The target is the divalent-cation tolerance protein CutA from Hyphomicrobiales.

Target sequence: MELMQDESPDRLVCVQVTYADAKLARAVAKEIVEKRLAACVHQVRISSTYVWEGKVEEEAEHLLTAKTTMLRARDLETFIRANHPYDEPEFLVLPADAASEGYAKWVRESVA

Starting nanobody, numbered sequentially rather than by an antibody scheme: EVQLVESGGGLVQAGGSLRLSCVASGIISNGNFMAWYRQPPGNERDWVATIFEDTTLYADSVKGRFTVSRDNAKNTLYLQMNSLEPEDTATYYCWDKKRKIWGQGTLVTVSS

Co-folded model of the target and the binder:
Amino acid sequence: MELMQDESPDRLVCVQVTYADAKLARAVAKEIVEKRLAACVHQVRISSTYVWEGKVEEEAEHLLTAKTTMLRARDLETFIRANHPYDEPEFLVLPADAASEGYAKWVRESVA
Amino acid sequence: EVQLVESGGGLVQAGGSLRLSCVASGIISNGNFMAWYRQPPGNERDWVATIFEDTTLYADSVKGRFTVSRDNAKNTLYLQMNSLEPEDTATYYCWDKKRKIWGQGTLVTVSS
Repeated sequence: MELMQDESPDRLVCVQVTYADAKLARAVAKEIVEKRLAACVHQVRISSTYVWEGKVEEEAEHLLTAKTTMLRARDLETFIRANHPYDEPEFLVLPADAASEGYAKWVRESVA
Repeated sequence: EVQLVESGGGLVQAGGSLRLSCVASGIISNGNFMAWYRQPPGNERDWVATIFEDTTLYADSVKGRFTVSRDNAKNTLYLQMNSLEPEDTATYYCWDKKRKIWGQGTLVTVSS
């Protein structure tokens, strides 16, 4: 197990972003991996609850979780902003405290 | 006020081709995120293809058969549709993220 240092450019992170359209989410996930912006992208159908214009809204959405490095997350944000239908999409970077050594190596090599 | 006008739809036999156009009444550039969506009869609007800068993305069901492109001098977004299938029958809509507008749609009917 490798313990991750804060602010390191090669620290592993999960990046979360949501899409309303499943087919677009899938296409974005494939492009992210093909462009070496992430080693892996998970897609999960989710139900979102939030307040919008004074009302509680419920929507089905698709969550992408990308496994990448802190440095590549910056490039991924640029790509997502250009490709996302919304001006202010959900984009959240969740740094890992630790990862298995083999997995961390694989992620870093995949996005190099 | 800026408008998008789709055209080029019609009735075509399976295996045939159509080219859809989306003319914007204002200037478009490579930095504009634009997309094609379609709404099959009795169904929700689904994403088909996106273009921004030099990047194009396609839904799996149309990849290899459809090509999105644009001519900035003519303020026009195109969708070349080849090897059409009955499942491609839908009203096709153009989306412009910068302007946050939809076109009125153009109907494509693919017969067997």

All structures and binding effects described here are computed predictions, not measurements.

## Mutant 1: F52Y

Binder F52, in CDR2, rests against target F79, A82 and N83. Compared with the starting design, F52Y is predicted to bind more weakly. The mutant has no reliable placement on the target, so the cause is uncertain; the added hydroxyl may fit poorly in these surroundings.

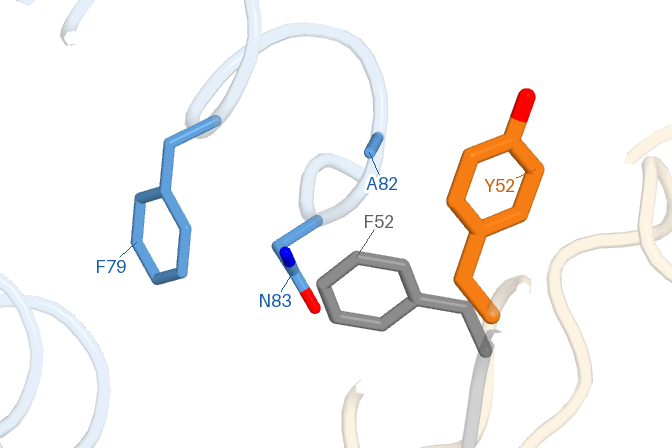
F52Y near target F79, A82 and N83, with the old side chain gray, the new one orange and target residues blue. Throughout, dashed lines are the polar contacts of just the one model drawn; the text follows the consensus of the predictions, so the two can differ.

## Mutant 2: F33L+T50S+L57R

Binder F33, in CDR1, contacts target N83; in CDR2, T50 grazes target L24 and L57 lies against target E31. In this binder, the replacements reduce predicted binding. No dependable complex emerges. Arginine could in principle pair with target E31, but any such benefit seems insufficient here.

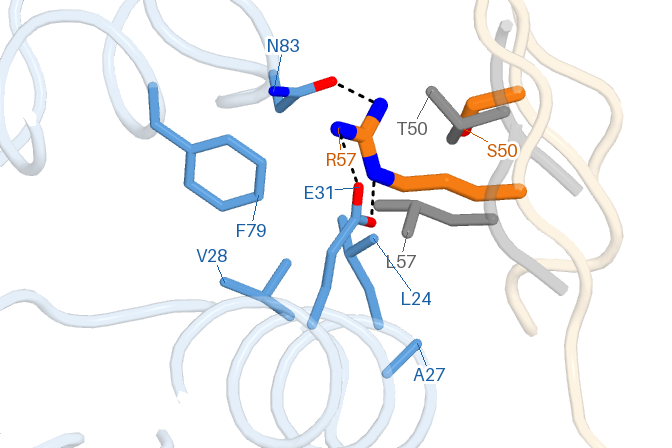
L57R and T50S with target L24, A27, V28, E31, F79 and N83.

## Mutant 3: F33S+A59F+K97D

Binder F33 touches target N83, and A59 in CDR2 has no steady partner. K97, in CDR3, hydrogen-bonds to the backbone of target R81 and H84 and lies against H84 and P85. Computed binding after these replacements is weaker, and the new contacts are unresolved. Aspartate cannot donate lysine's hydrogen bonds, which may contribute.

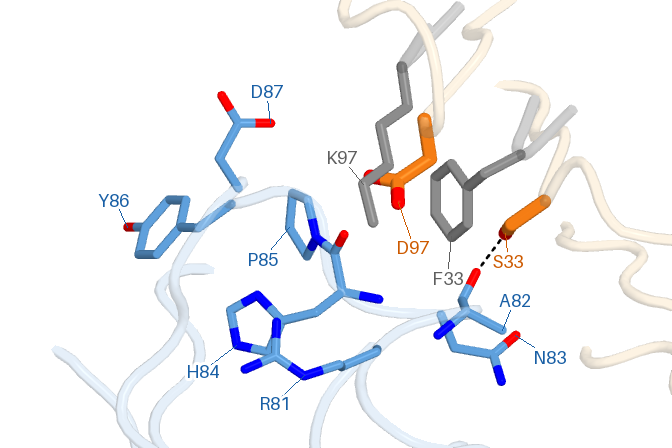
K97D and F33S beside target residues R81 through D87.

## Mutant 4: F33D+F52I+T55S

Binder F33 and F52 share target N83, with F52 also reaching F79 and A82; T55, in CDR2, brushes target E31 and K35. Modelling suggests that the combination hinders recognition of the target. The binding geometry is uncertain, perhaps because both aromatic rings are lost together.

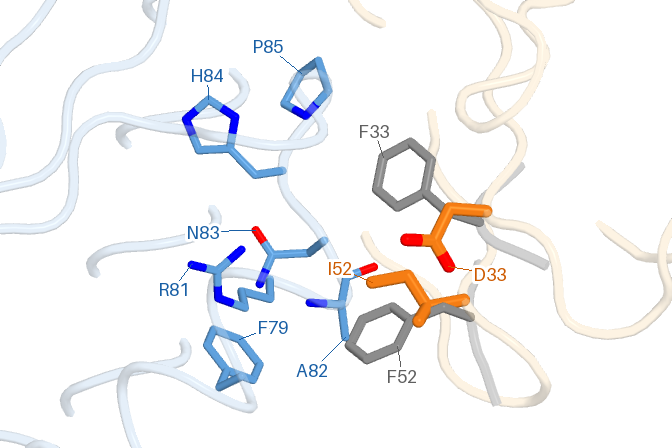
F52I and F33D beside target F79 and R81 through P85.

## Mutant 5: F33V+L57R+K97L

Binder F33 meets target N83, L57 meets target E31, and K97 bonds to the target backbone at R81 and H84. This mutant is expected to be less able to bind. It takes up no convincing position. Leucine has no side-chain hydrogen-bond donor and valine has less reach than phenylalanine, but their effects cannot be separated from that of L57R.

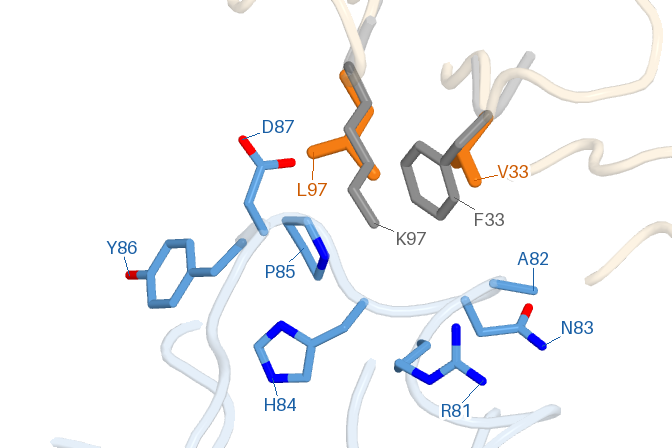
K97L and F33V, overlaid on the earlier design's pose, with target R81 through D87.

## Mutant 6: T50L+L57Y+K100N

Binder T50 skims target L24, L57 contacts target E31, and K100 in CDR3 forms a salt bridge with target D87. The binder bearing these replacements is predicted to engage the target less tightly than the starting design does. Its contacts cannot be assigned. Loss of the charge pair is one plausible cause, and crowding by the larger CDR2 side chains is another.

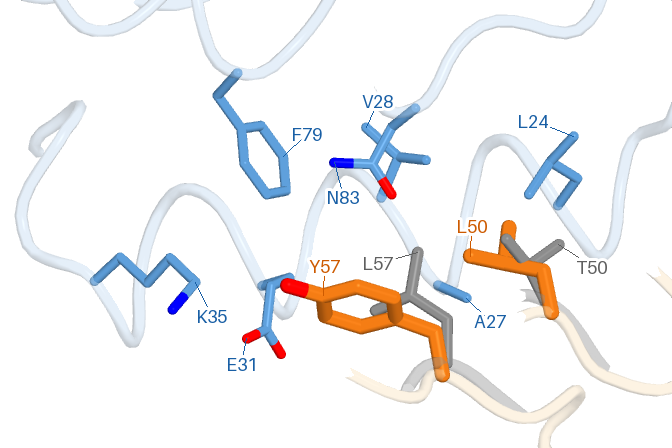
L57Y and T50L, overlaid on the earlier design's pose, with target residues including L24, E31 and N83.

## Mutant 7: N30G+E53Q+R99K

Binder N30 (CDR1), E53 (CDR2) and R99 (CDR3) make no persistent contact with the target. Against the starting design, predicted binding is about equivalent. The new residues also lack steady partners, which probably explains the tolerance, although binder framework residue D46 gains packing against target K23. The starting design remains the best design so far.

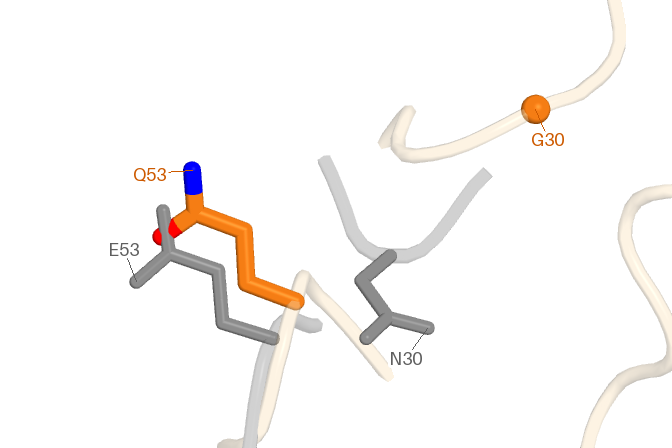
E53Q and N30G, with no target residue close enough to be drawn.

## Mutant 8: T50K

Binder T50 makes only glancing contact with target L24. In this binder, T50K lowers computed binding. No trustworthy arrangement is found. A charged amine may be costly beside a nonpolar leucine, where it could lose contact with water without finding an acidic partner.

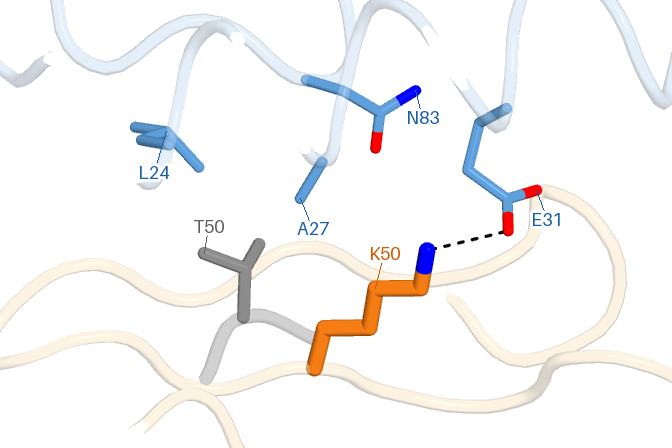
T50K with target L24, A27, E31 and N83.

## Mutant 9: F33Y

The ring of binder F33 sits against target N83. Binding after F33Y is predicted to be stronger. Y33 keeps that contact and extends to target H84 and P85. Tyrosine probably suits this junction of helix and loop because it preserves the ring while adding reach and a polar tip. F33Y is carried forward.

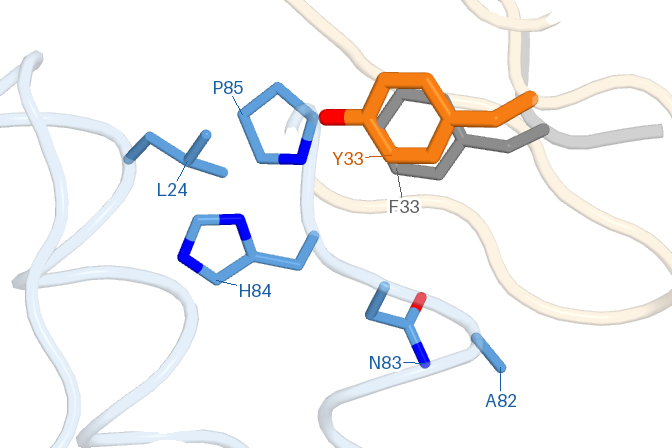
F33Y with target L24 and A82 through P85.

## Mutant 10: Y33R+T55S+Y58M

Binder Y33 covers target N83, H84 and P85, while T55 and Y58 in CDR2 lightly touch target N83 and A27, respectively. Our model suggests that these replacements greatly hinder recognition. The complex is poorly defined. A flexible, charged arginine may be a poor substitute for the ring, though the other replacements could share responsibility.

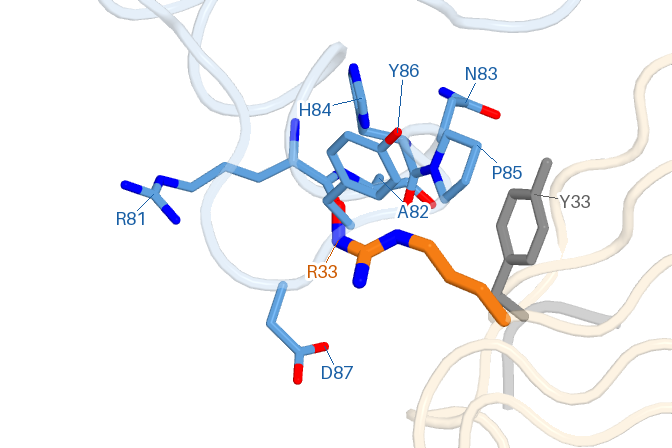
Y33R beside target residues R81 through D87.

## Mutant 11: T50M+F52Y+T56I

In the best design so far, binder T50 grazes target L24, F52 contacts target A82, and T56, also in CDR2, has no steady partner. The mutant is expected to be far better able to bind.

M50 reaches target N83, Y52 stays against target A82, and I56 makes no lasting contact. Binder Y33 gains a hydrogen bond to the target N83 backbone, and binder L57 and D60 gain packing against target N83 and K30, respectively. Packing is lost between binder A59 and target K23, and between binder K97 and target H84.

Closer enclosure of target N83 may explain the gain, but no single replacement can be credited. F52Y alone is unfavorable in the starting design, so either its effect depends on its neighbors or the other replacements outweigh it. All three are carried forward.

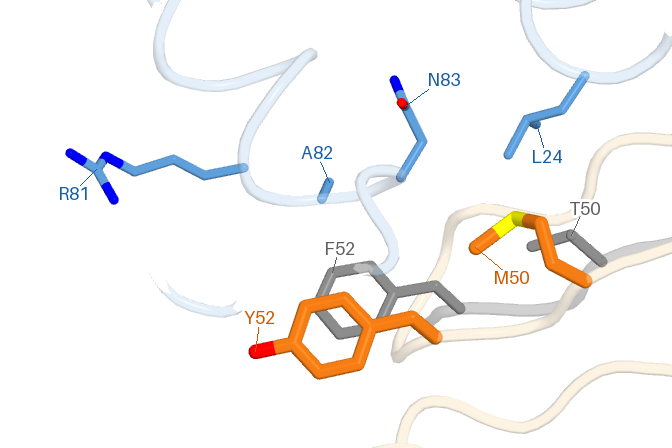
F52Y and T50M with target L24, R81, A82 and N83.

## Mutant 12: Y52G+L57Q+K100Y

Binder Y52 lies on target A82, L57 spans target E31 and N83, and K100 pairs with target D87. With these replacements, the binder is modelled as engaging far less tightly than the best design so far. It cannot be placed with confidence. Removing a ring, a nonpolar side chain and a salt bridge probably weakens several parts of the interface at once.

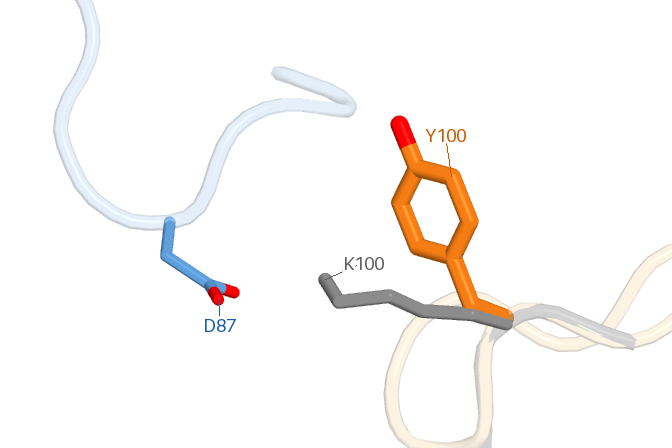
K100Y, overlaid on the earlier design's pose, with target D87.

## Mutant 13: Y33M

Binder Y33 hydrogen-bonds to the backbone of target N83 and packs against N83 and H84. Relative to the best design so far, Y33M gives far weaker predicted binding. M33 touches only target P85. Other contacts shift too: binder L57 trades target N83 for V28, and binder K97 moves a backbone hydrogen bond from target Y86 to R81. Tyrosine thus appears both to grip the target and to help position the rest of the interface.

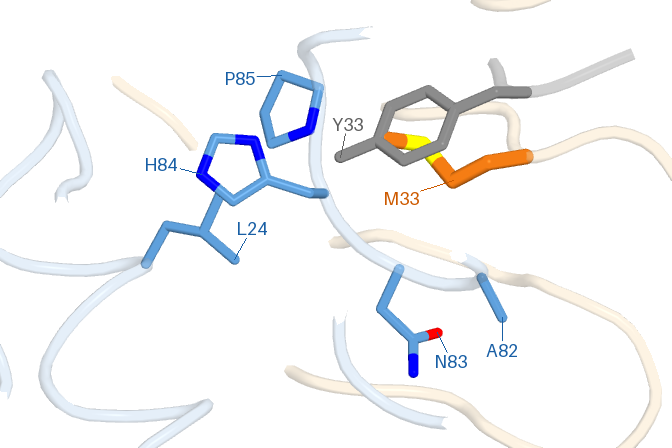
Y33M with target L24 and A82 through P85.

## Mutant 14: N30D+E53Q+R99Y

Binder N30, E53 and R99 have no stable target partners. In this binder, the replacements boost predicted binding. The new residues make no steady contact either, so contacts do not explain the gain. E53Q also occurs in the neutral mutant 7, but is never tested alone. All three replacements are carried forward.

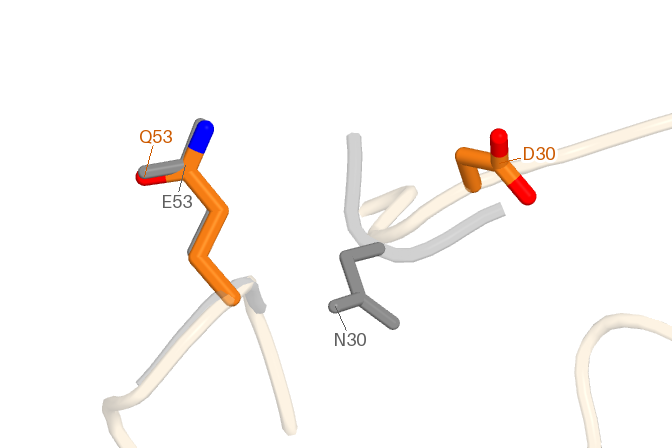
N30D and E53Q, with no target residue near enough to be drawn.

## Mutant 15: Y52E

Binder Y52 rests against target A82. Binding after Y52E is computed to be far weaker. E52 still touches A82, so the nature of the contact seems to matter: a carboxylate is costly to withdraw from water and offers alanine little of the nonpolar surface that a ring provides.

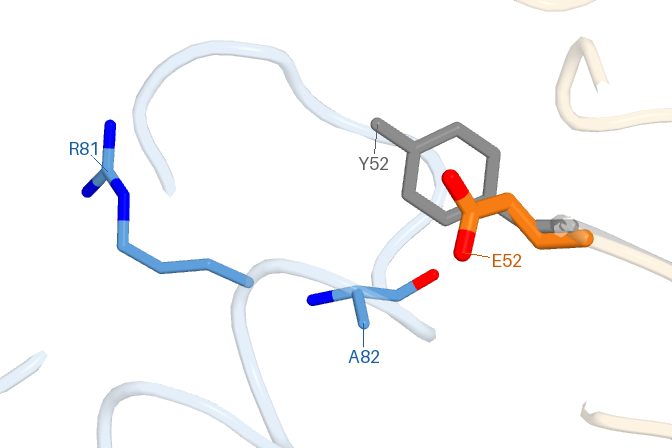
Y52E with target R81 and A82.

## Mutant 16: Y52F+T55F+K97R

Binder Y52 contacts target A82, and T55 skims target A82 and N83. Binder K97 hydrogen-bonds to the backbone of target H84 and Y86 and runs along P85, Y86 and D87. Modelling suggests that this combination severely impairs recognition.

F52 keeps target A82, and F55 reaches target F79. R97 bonds to the target backbone at R81 and H84, packs against P85 and Y86, and forms a salt bridge with D87. Binder L57, however, loses target N83. The bulkier residues may disturb the fit despite their new contacts, or the missing hydroxyl at binder position 52 may matter.

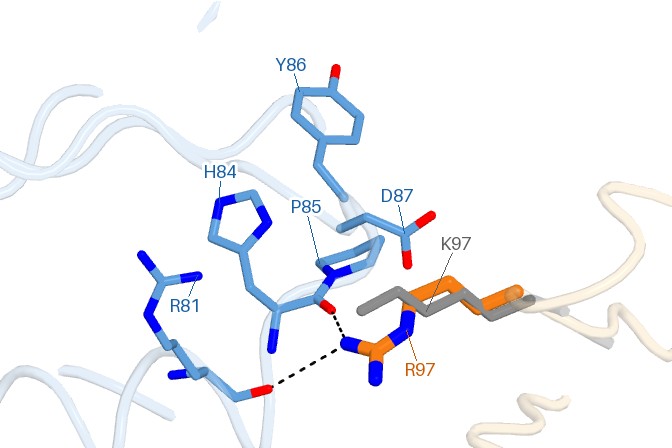
K97R with target R81 and H84 through D87.

## Mutant 17: Y33N

Binder Y33 bonds to the target N83 backbone and lies across N83, H84 and P85. Y33N is expected to leave the binder much less able to bind. N33 hydrogen-bonds to the backbone of target A82, but the packing disappears. A small polar group apparently cannot make up for the ring.

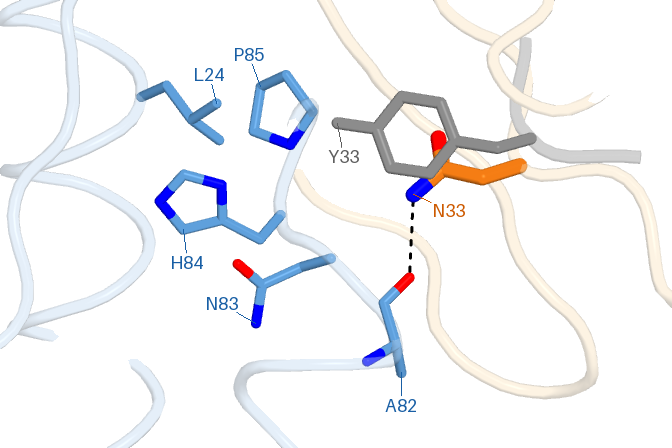
Y33N with target L24 and A82 through P85.

## Mutant 18: K97I

Binder K97 donates hydrogen bonds to the backbone of target H84 and Y86 and contacts P85 through D87. The binder bearing K97I is predicted to engage far less tightly than the best design so far. No reliable complex results. Branched, nonpolar isoleucine lacks lysine's reach and amine, which probably leaves this target loop without an anchor.

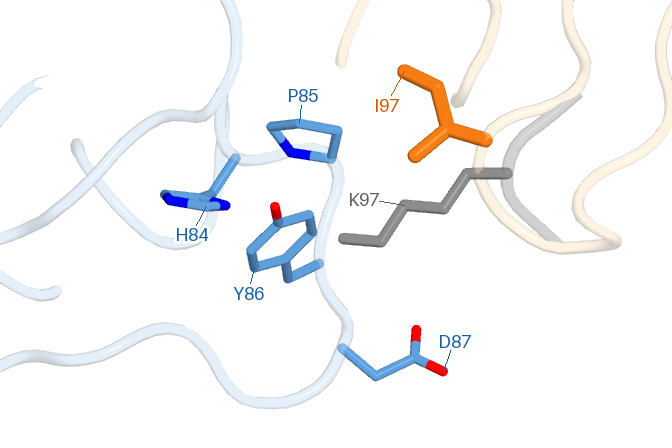
K97I, overlaid on the earlier design's pose, with target H84 through D87.

## The final design

The best design overall is mutant 14, which carries N30D+F33Y+T50M+F52Y+E53Q+T56I+R99Y and is predicted to bind far better than the starting design, through a confidently modelled interface.

Final sequence: EVQLVESGGGLVQAGGSLRLSCVASGIISDGNYMAWYRQPPGNERDWVAMIYQDTILYADSVKGRFTVSRDNAKNTLYLQMNSLEPEDTATYYCWDKKYKIWGQGTLVTVSS

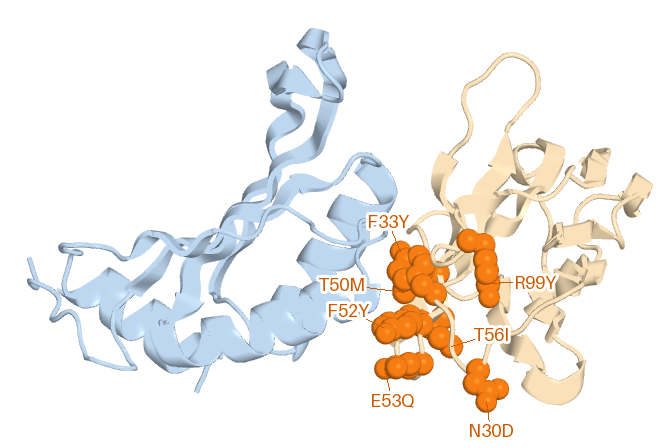
The whole final complex, with the target pale blue, the binder pale orange and side chains that differ from the start as orange spheres.

## What the target asks of a binder

The predictions favor a binder that grips target A82 through D87, where a helix gives way to a loop. Binder position 33 does best with tyrosine, which combines ring packing with a hydrogen bond to the target backbone. Position 97 favors lysine, whose long chain follows the loop and bonds to its backbone. Position 52 favors an aromatic ring against target A82, with tyrosine preferred in the company of binder Y33, M50 and I56.

Binder M50 and L57 flank target N83, and binder K100 pairs with target D87, although support for these residues comes from combined replacements. The binder framework supplies further contacts that no mutant tests: W47 lies against target D21, K23, L24 and A27, while D46 forms a salt bridge with target K23, and D60 with target R26 and K30.

The predictions argue against removing the ring at binder position 33, placing glutamate at 52 or lysine at 50, and making position 97 nonpolar. Binder positions 30, 53 and 99, which make no steady contact, appear to offer the most room for variation.